# Substitutions in an antibody Fv designed against a bacterial SseB domain protein

The starting design is an antibody Fv that rests, mainly through CDR-H2 and CDR-H3, on the strands and an adjoining loop of a bacterial SseB protein N-terminal domain-containing protein.

Target: MAAFIKQANTYFVALYPQSGGSGRINFYCADDYRLYVIFTEDAASSTNTFNAGTKTGVAYADIVHFPYYIDLARNEKPVNVTFNPDATPPRFVIHSNEPIGEGEM

Starting design: VH: QVHLEESGGGLVKPGGSLRLSCVASGFTFSEDDMSWIRQAPGKGLEWLSYILPFGISSSNADSMKGRFTISRDNARSSLYLQVHSLRVEDTAVYYCARMPMDFPNNTDFFDHWGQGTLVTVSS VL: QSALTQPPSASGTPGQRVTISCSGSSSNFGDQYVHWYQQLPGTAPKLLIYSSNKRPSGVPDRFSGSRSGTSASLAISGLRSEDEADYYCAADADEDEPYVFGTGTKVTVL

Predicted starting complex, target first:
């Protein structure tokens, strides 16, 4: 499996209210790639995966970090998704294209 | 309570076109991947295409490129397959199916199917 | 990856156990999850097993799925006449074909 970088074109956000809470952000990227970020209270017990057939990644994050992901998705244009299958564990990175300059934040 | 109902099949001559429809109920249609699968008479199942949630399209299987276009209308809870340049070998029952994911295992499956609509391509 | 390979037929008498194999030609098939569909005569397919060994609500526990090395299996224990149907395995394929079905197995109850 080769590493890749894809620009996210849009995203979908779901929050599931209940004790502790959970959520999901779907990043829909170029070339029909997508990343589902599953937000739970026990993200560390899960592993990241990529399905080459559907071009779909699944990553897990702690629900307490949900606002940081939302802040990035709402404020950075464009947002990119990078996958490194050779990392241990396999790693997704959701990131901006350029370093944030002094006058921008 | 999930229900899928296909329509739009029928008899058509080679080179003709049809628009197949699938009306969904009992779930939040806009949030799920949807797919078309066909089965020629006496043959096995053949996956044709899927469409991402919220109107983002995916391509057809390589064998179907250029002739079949998948689309959805989330306001009407409807999935479509526009089929062009039909050939005799496209004669099949066409099924729509909901395509959920088992997230921990990152694998997709078809948990609910319609009853199918028959397309017959004959001169 | 081409269609997944299944035996074309299998048979048993009522009460027996029948198993159906499913294998793929892709080198990574052994790491893939396999799904199983039942198609009764004249009807649409129905999900029977997903993610290799999980049963959806409403499917009797006499249907079970497993993986072993490079192969997947569906088992029907306590075979009944209503189990006479075609059975298809399926898997997520490679990047060119996101989904592929098996060739199908016709189960006959003797």
């Amino acid at each position: 499996m080769a590493a890749f970088i894809k620009q996210a074109n849009t995203y979908f956000v779901a929050l599931y209210p209940q004790s502790g809470g959970s959520g999901r952000i779907n990043f829909y990227c170029a070339d029909d790639y997508r990343l589902y970020v599953i937000f739970t209270e026990d993200a560390a017990s899960s592993t990241n995966t990529f399905n080459a057939g559907t071009k779909t990644g699944v990553a897990y994050a702690d629900i307490v970090h949900f606002p940081y992901y939302i802040d990035l998705a709402r404020n950075e244009k464009p947002v990119n998704v990078t996958f490194n299958p050779d990392a241990t564990p396999p790693r997704f990175v959701i990131h901006s294209n350029e370093p944030i300059g002094e006058g921008e934040m | 309570q999930v229900h899928l109902e296909e329509s739009g099949g029928g008899l058509v001559k080679p080179g003709g076109s049809l628009r197949l429809s699938c009306v969904a109920s009992g779930f939040t249609f806009s949030e799920d991947d949807m797919s078309w699968i066909r089965q020629a008479p006496g043959k096995g199942l053949e996956w044709l295409s899927y469409i991402l949630p919220f109107g983002i399209s995916s391509s057809n299987a390589d064998s179907m490129k250029g002739r079949f276009t998948i689309s959805r209308d989330n306001a009407r809870s409807s999935l479509y397959l526009q089929v062009h340049s039909l050939r005799v070998e496209d004669t099949a029952v066409y099924y729509c199916a909901r395509m959920p994911m088992d997230f921990p295992n990152n694998t997709d499956f078809f948990d609910h199917w319609g009853q199918g609509t028959l397309v017959t391509v004959s001169s | 990856q081409s269609a997944l390979t299944q035996p074309p037929s299998a048979s048993g008498t009522p009460g027996q156990r029948v198993t159906i194999s499913c294998s793929g030609s892709s080198s990574n098939f052994g790491d893939q999850y396999v799904h199983w569909y039942q198609q009764l005569p004249g009807t649409a397919p129905k999900l029977l097993i997903y993610s290799s060994n999980k049963r959806p609500s409403g499917v009797p526990d006499r249907f079970s799925g497993s993986r072993s090395g490079t192969s997947a299996s569906l088992a029907i224990s306590g075979l009944r006449s209503e189990d006479e149907a075609d059975y298809y395995c399926a898997a997520d394929a490679d990047e060119d074909e996101p989904y592929v079905f098996g060739t199908g197995t016709k189960v006959t109850v003797l």

All structures and binding outcomes here are computed, and none has been tested by experiment. Binder residues carry H: for the heavy chain or L: for the light, target residues have no prefix, and numbering is sequential along each chain.

H:Phe54 and H:Ile56 cover the patch formed by Thr10, Phe12 and Tyr28, while H:Asp33 forms a salt bridge with Arg34. H:Phe103 lies across Arg24, Tyr36, Ile38 and Val58. H:Asn106 and L:Asp92 both hydrogen-bond to Asn51.

## L:A93G/L:P98K

In CDR-L3, L:Ala93 grazes Gly53 and L:Pro98 rests against it. Is a gain, a loss or no change predicted from glycine and lysine here?

A loss, so the start remains the working design. L:Lys98 sits near the like-charged Lys55, and the pose shifts. L:Glu95 gains a salt bridge with Lys55, but H:Met101 leaves Tyr36 and Thr56. Repulsion or a more flexible loop could be responsible.

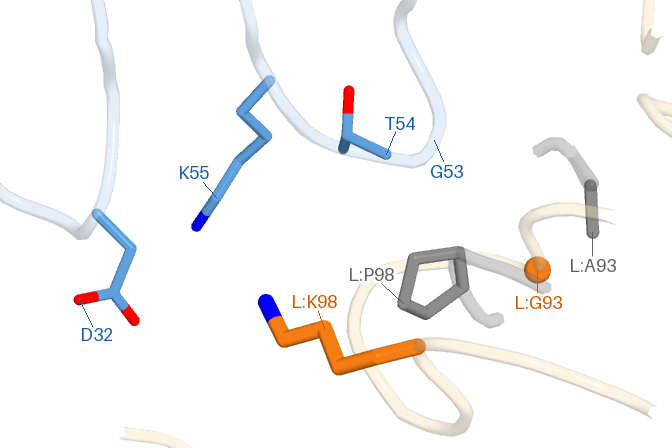
L:A93G/L:P98K beside Asp32, Gly53, Thr54 and Lys55, with old side chains gray, new ones orange and target residues blue. In every panel, a dashed line is a polar contact in that particular model; the text follows the consensus of the predictions, so the two can differ.

## H:L52Q

H:Leu52 in CDR-H2 leans on Arg34. What is the modelled outcome with glutamine?

Improved binding, and this becomes the working design. Glutamine keeps the Arg34 contact and hydrogen-bonds to the Asp32 backbone. Its amide probably suits this polar spot better than leucine's hydrocarbon tip.

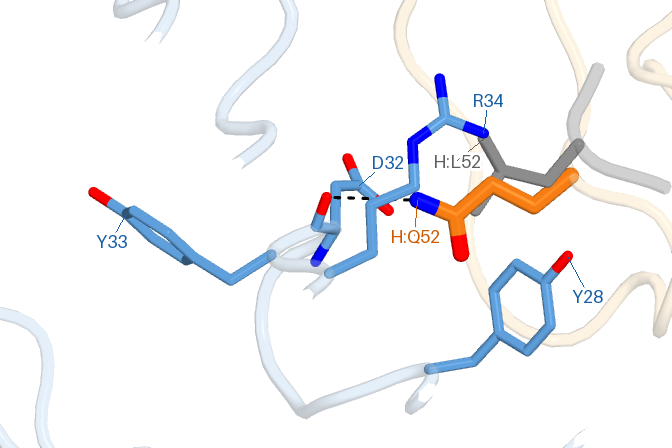
H:L52Q with Tyr28, Asp32, Tyr33 and Arg34.

## H:F103H/L:A93I

H:Phe103 in CDR-H3 spans Arg24, Tyr36, Ile38 and Val58, while L:Ala93 grazes Gly53. Would skipping this pair mean missing a better predicted binder?

No, predicted binding falls sharply. Neither new residue keeps a steady contact. The smaller, more polar histidine may suit this largely hydrophobic patch poorly, though the trial cannot separate the substitutions.

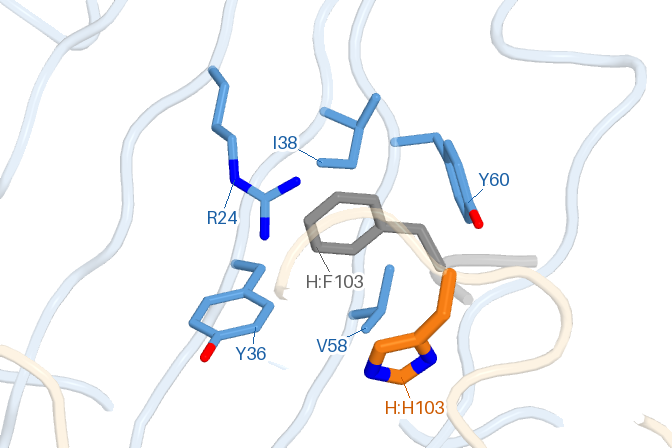
H:F103H with Arg24, Tyr36, Ile38, Val58 and Tyr60.

## H:D33W/H:S59V

H:Asp33 in CDR-H1 pairs with Arg34, and H:Ser59 in CDR-H2 has no regular partner. With tryptophan and valine, would the modelled complex be more or less stable?

Much less stable. Tryptophan lies against Arg34 and hydrogen-bonds to Tyr36, and valine meets Asp32. These contacts apparently cannot repay the loss of the salt bridge and of H:Gln52's hold on Asp32 and Arg34.

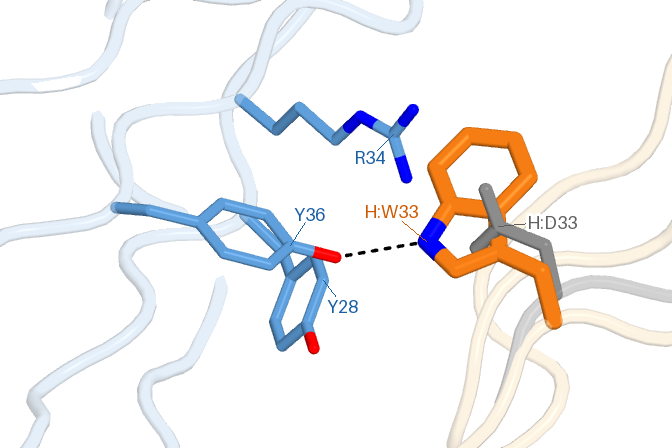
H:D33W with Tyr28, Arg34 and Tyr36.

## H:P53D/H:N106Y

H:Pro53 in CDR-H2 rests on Tyr28. H:Asn106 in CDR-H3 touches Val58 and hydrogen-bonds to Thr49, the Thr56 backbone and, through its own backbone, Asn51. Do aspartate and tyrosine bring a predicted gain, loss or no change?

A large loss. The Fv cannot be placed reliably on the target, so there are no new contacts to explain it.

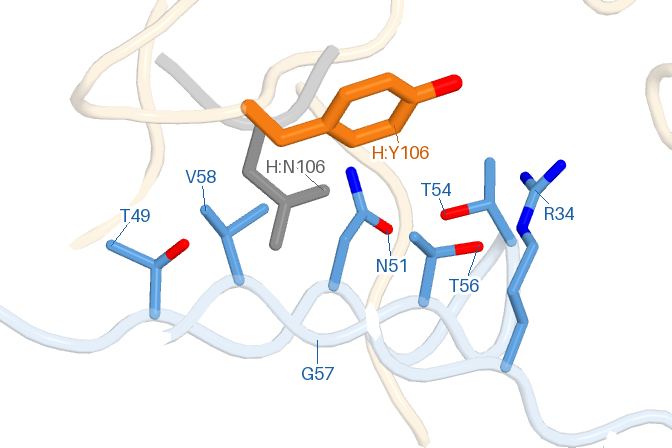
H:N106Y with Thr49, Asn51, Thr56, Val58 and their neighbours.

## H:Y50R/H:N106G

In the working design, H:Tyr50 of CDR-H2 only brushes Arg34 and Thr54, while H:Asn106 bonds to Thr49, Asn51 and Thr56. How is binding expected to respond to arginine and glycine?

It is severely impaired. H:Arg50 brings positive charge close to Arg34, and H:Gln52 loses its contacts. Glycine makes backbone hydrogen bonds to Asn51 and Thr54 but gives up Thr49, Thr56 and Val58. Both repulsion and the missing amide plausibly contribute.

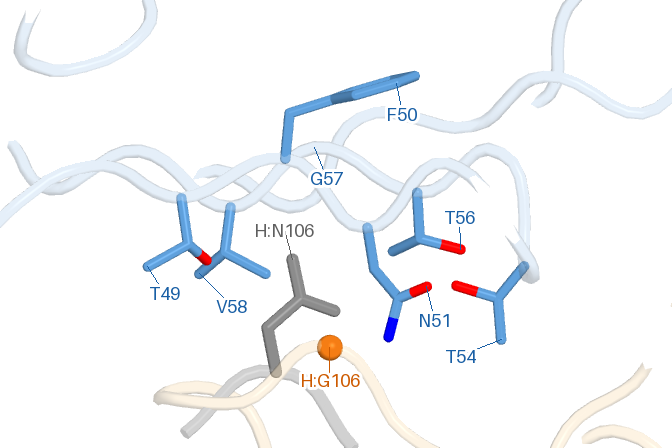
H:N106G with Thr49, Asn51, Thr54, Thr56, Val58 and their neighbours.

## H:F103Q

H:Phe103 covers the patch around Tyr36 and Ile38. Would passing over glutamine here mean missing a better predicted binder?

No, predicted binding declines steeply. Glutamine finds no lasting contact, and H:Met101 slips off Thr56. This lone substitution shows that the position matters, probably because the patch needs a broad nonpolar face.

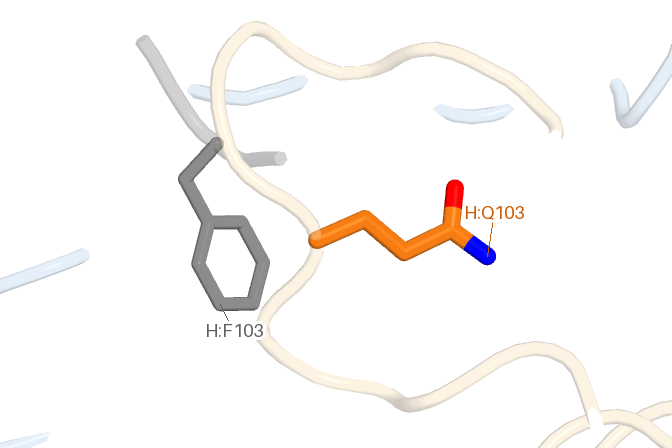
H:F103Q, with the old binder laid onto the new pose and no target residue near enough to draw.

## H:P53G

H:Pro53 sits against Tyr28. With glycine in its place, would the computed complex be more or less stable?

Less stable. Glycine hardly reaches Tyr28. Proline's ring likely provides both a surface for the tyrosine and stiffness for CDR-H2.

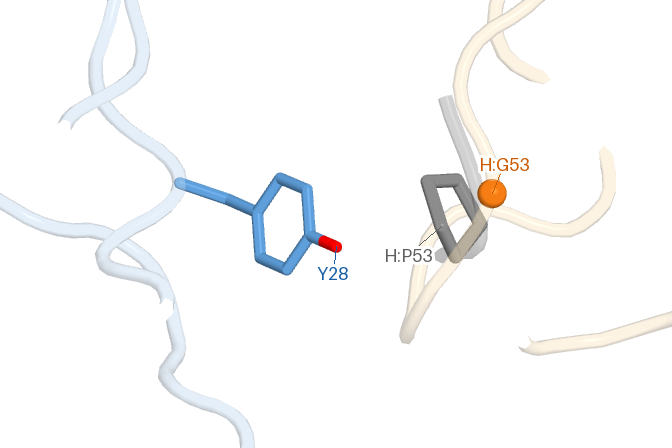
H:P53G with Tyr28.

## H:D33Y/H:S59Y

H:Asp33 forms the Arg34 salt bridge, and H:Ser59 makes no steady contact. Is a gain, a loss or no change expected from tyrosine at both?

A loss. H:Tyr33 lies against Tyr28 and Arg34 and hydrogen-bonds to the latter, but H:Gln52 loses its contacts and H:Tyr59 adds none. A neutral ring seems a poor replacement for the compact, charged aspartate.

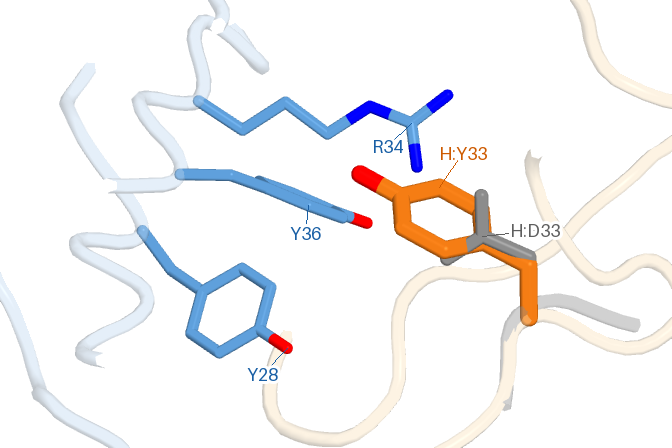
H:D33Y with Tyr28, Arg34 and Tyr36.

## H:N106R/L:Y99L

H:Asn106 links Thr49, Asn51 and Thr56, while L:Tyr99 in CDR-L3 has no consistent contact. What binding outcome is predicted with arginine and leucine?

Greatly impaired binding, with no dependable pose to inspect. Arginine may be too long for the site. Tyrosine, glycine and arginine at H:106 all accompany large losses, which suggests that asparagine fits specifically, although each comes with a second substitution.

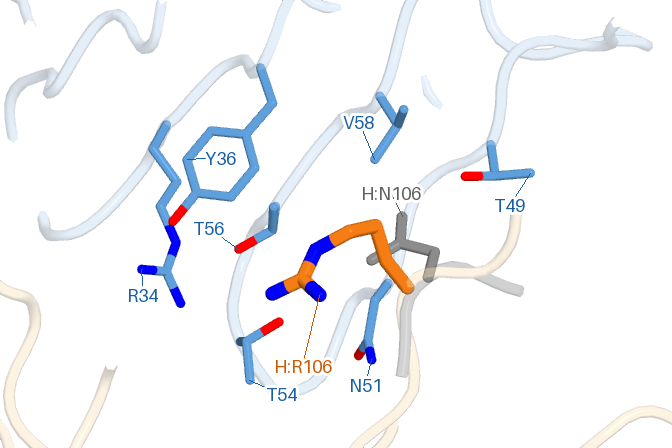
H:N106R with Thr49, Asn51, Thr56, Val58 and their neighbours.

## H:S57G/H:D108F

H:Ser57 in CDR-H2 rests against Asp32, and H:Asp108 in CDR-H3 skims Thr54. Would leaving out this pair mean missing a better predicted binder?

Yes, it is predicted to bind better and becomes the working design. H:Phe108 settles against Arg34 and Thr54, while glycine only grazes Asp32. The ring's added packing is a plausible cause, but glycine may help too.

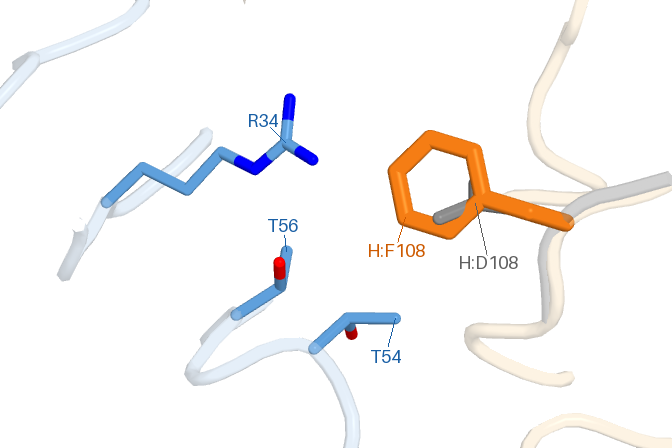
H:D108F with Arg34, Thr54 and Thr56.

## H:G57W/H:M101Q

H:Gly57 grazes Asp32, and H:Met101 in CDR-H3 now lies along Tyr36, Thr56 and Val58. Would tryptophan and glutamine make the modelled complex more or less stable?

Less stable. Tryptophan reaches Tyr28, Asp32 and Arg34, but the backbone hydrogen bond from H:Ser58 to Asp32 disappears. Glutamine retains only Tyr36. The cost could come from bulk at H:57, polarity at H:101 or both.

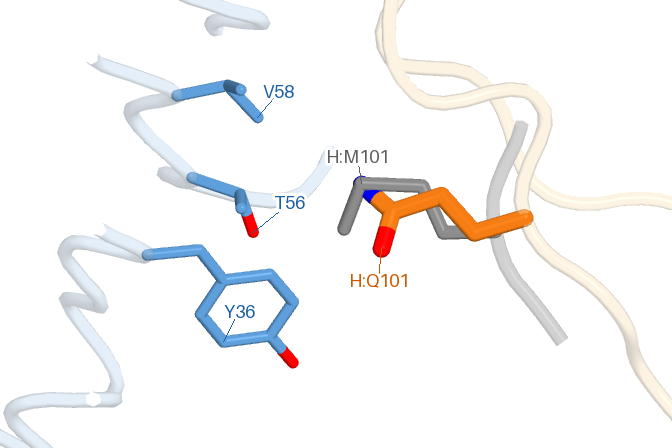
H:M101Q with Tyr36, Thr56 and Val58.

## H:M101L/L:Y99F

H:Met101 touches Tyr36, Thr56 and Val58, whereas L:Tyr99 lacks a steady partner. Do leucine and phenylalanine give a computed gain, loss or no change?

A gain, and both join the working design. Leucine keeps only Tyr36, as glutamine does, but is nonpolar. L:Phe99 now meets Thr54, perhaps because the ring fits better without its hydroxyl. Neither substitution can be credited alone.

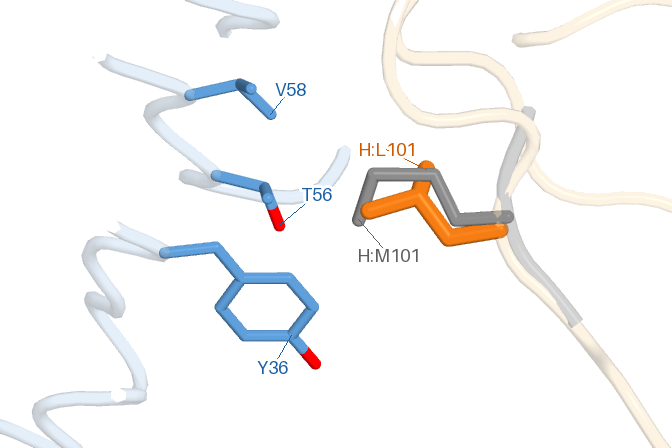
H:M101L with Tyr36, Thr56 and Val58.

## H:P104S

H:Pro104 in CDR-H3 lightly touches Thr49 and Tyr60. How does serine affect predicted binding?

It is essentially unchanged, so the working design keeps proline. Serine just brushes Tyr60, and neither residue appears to contribute much.

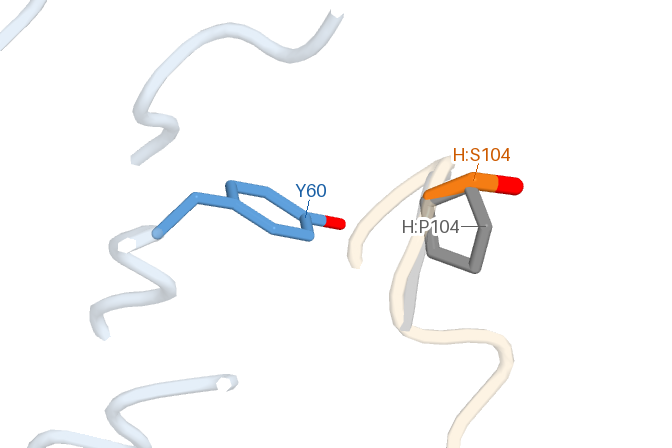
H:P104S with Tyr60.

## L:E95L

L:Glu95 in CDR-L3 skims Ala52 and Gly53. Would omitting this substitution mean missing a better predicted binder?

No, it is expected to bind about equally, and glutamate stays. Leucine makes no steady contact, though L:Pro98 gains one with Thr54. The position seems peripheral in this pose.

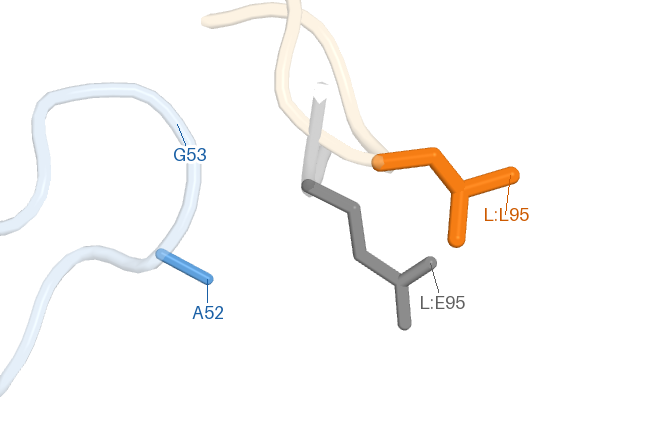
L:E95L with Ala52 and Gly53.

## H:Y50N/H:F108D

H:Tyr50 brushes Arg34 and Thr54, and H:Phe108 now covers Arg34, Thr54 and Thr56. With asparagine and aspartate, would the predicted complex be more or less stable?

Far less stable. Aspartate hydrogen-bonds to Asn51 and Thr54 but gives up Arg34 and Thr56, while asparagine scarcely reaches Arg34. The polar bonds apparently cannot replace aromatic packing, though the loss of either ring could matter.

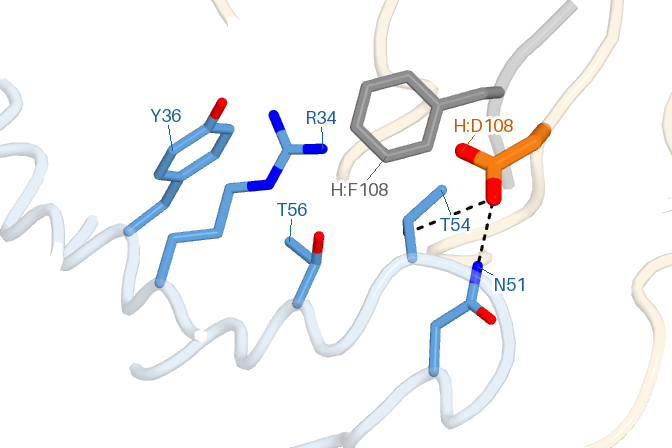
H:F108D with Arg34, Tyr36, Asn51, Thr54 and Thr56.

## H:I56F/H:L101M

H:Ile56 in CDR-H2 rests on Thr10 and Tyr28, and H:Leu101 on Tyr36. Is a gain, a loss or no change predicted from phenylalanine and methionine?

No appreciable change, so neither is kept. Phenylalanine has the same partners as isoleucine, and methionine regains Thr56 and Val58. Both positions seem to tolerate another hydrophobic residue, unless opposing effects cancel.

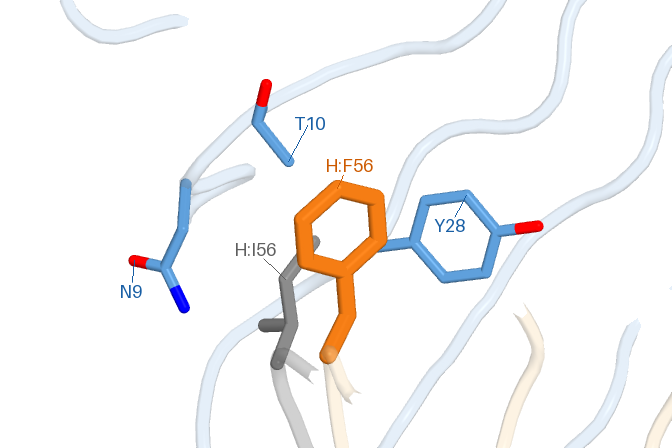
H:I56F with Asn9, Thr10 and Tyr28.

## H:D33Y/H:P104S

H:Asp33 pairs with Arg34, and H:Pro104 grazes Thr49 and Tyr60. What is the modelled outcome with tyrosine and serine?

Impaired binding. Tyrosine hydrogen-bonds to Arg34 and Tyr36, and serine brushes Tyr60. Despite further new hydrogen bonds nearby, the salt bridge is gone, as are the bonds from H:Gln52 and H:Ser58 to Asp32. Since H:P104S alone is about neutral, H:D33Y is the likely cause.

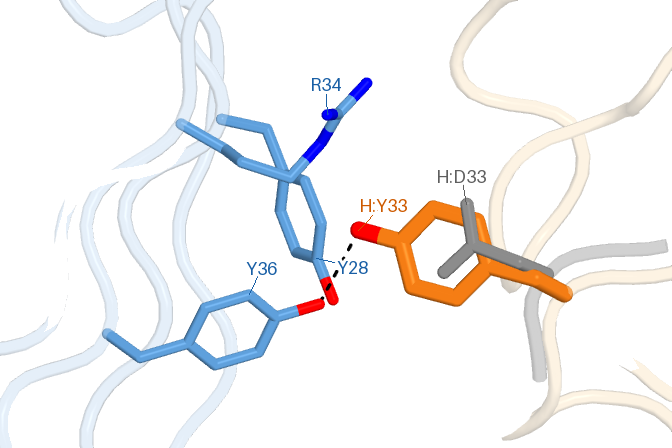
H:D33Y with Tyr28, Arg34 and Tyr36.

## The resulting design

The best design carries H:L52Q/H:S57G/H:M101L/H:D108F/L:Y99F. It is predicted to bind far better than the start, and its interface is modelled with confidence.

Final design: VH: QVHLEESGGGLVKPGGSLRLSCVASGFTFSEDDMSWIRQAPGKGLEWLSYIQPFGIGSSNADSMKGRFTISRDNARSSLYLQVHSLRVEDTAVYYCARMPLDFPNNTFFFDHWGQGTLVTVSS VL: QSALTQPPSASGTPGQRVTISCSGSSSNFGDQYVHWYQQLPGTAPKLLIYSSNKRPSGVPDRFSGSRSGTSASLAISGLRSEDEADYYCAADADEDEPFVFGTGTKVTVL

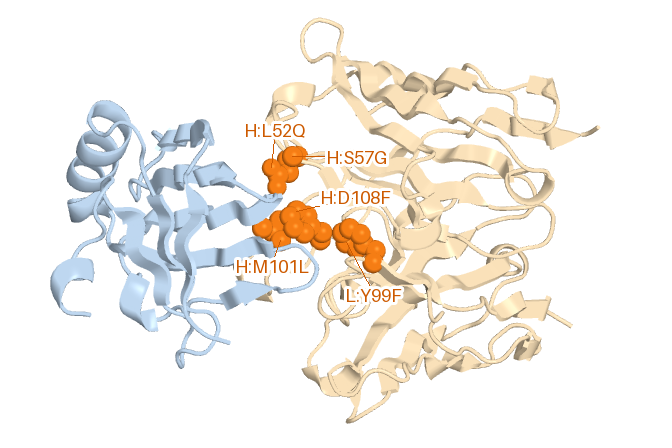
The whole final complex, with the target pale blue, the binder pale orange and side chains that differ from the start as orange spheres.

Around Arg34 and Asp32, the predictions favor matched polar groups: aspartate at H:33 for the salt bridge and glutamine at H:52 to reach the target backbone. They also favor asparagine at H:106 for its hydrogen bonds to Thr49, Asn51 and Thr56.

Elsewhere they favor nonpolar packing, with phenylalanine at H:103 over Tyr36 and Ile38, and proline at H:53 on Tyr28 beside the unvaried H:Phe54. Paired trials support phenylalanine at H:108 and L:99 near Thr54, glycine at H:57, and hydrophobic side chains at H:56 and H:101.

They argue against positive charge beside Arg34 or Lys55, bulky rings at H:33 and polar residues at H:103. The substitutions tried at the marginal positions H:104 and L:95 make little predicted difference.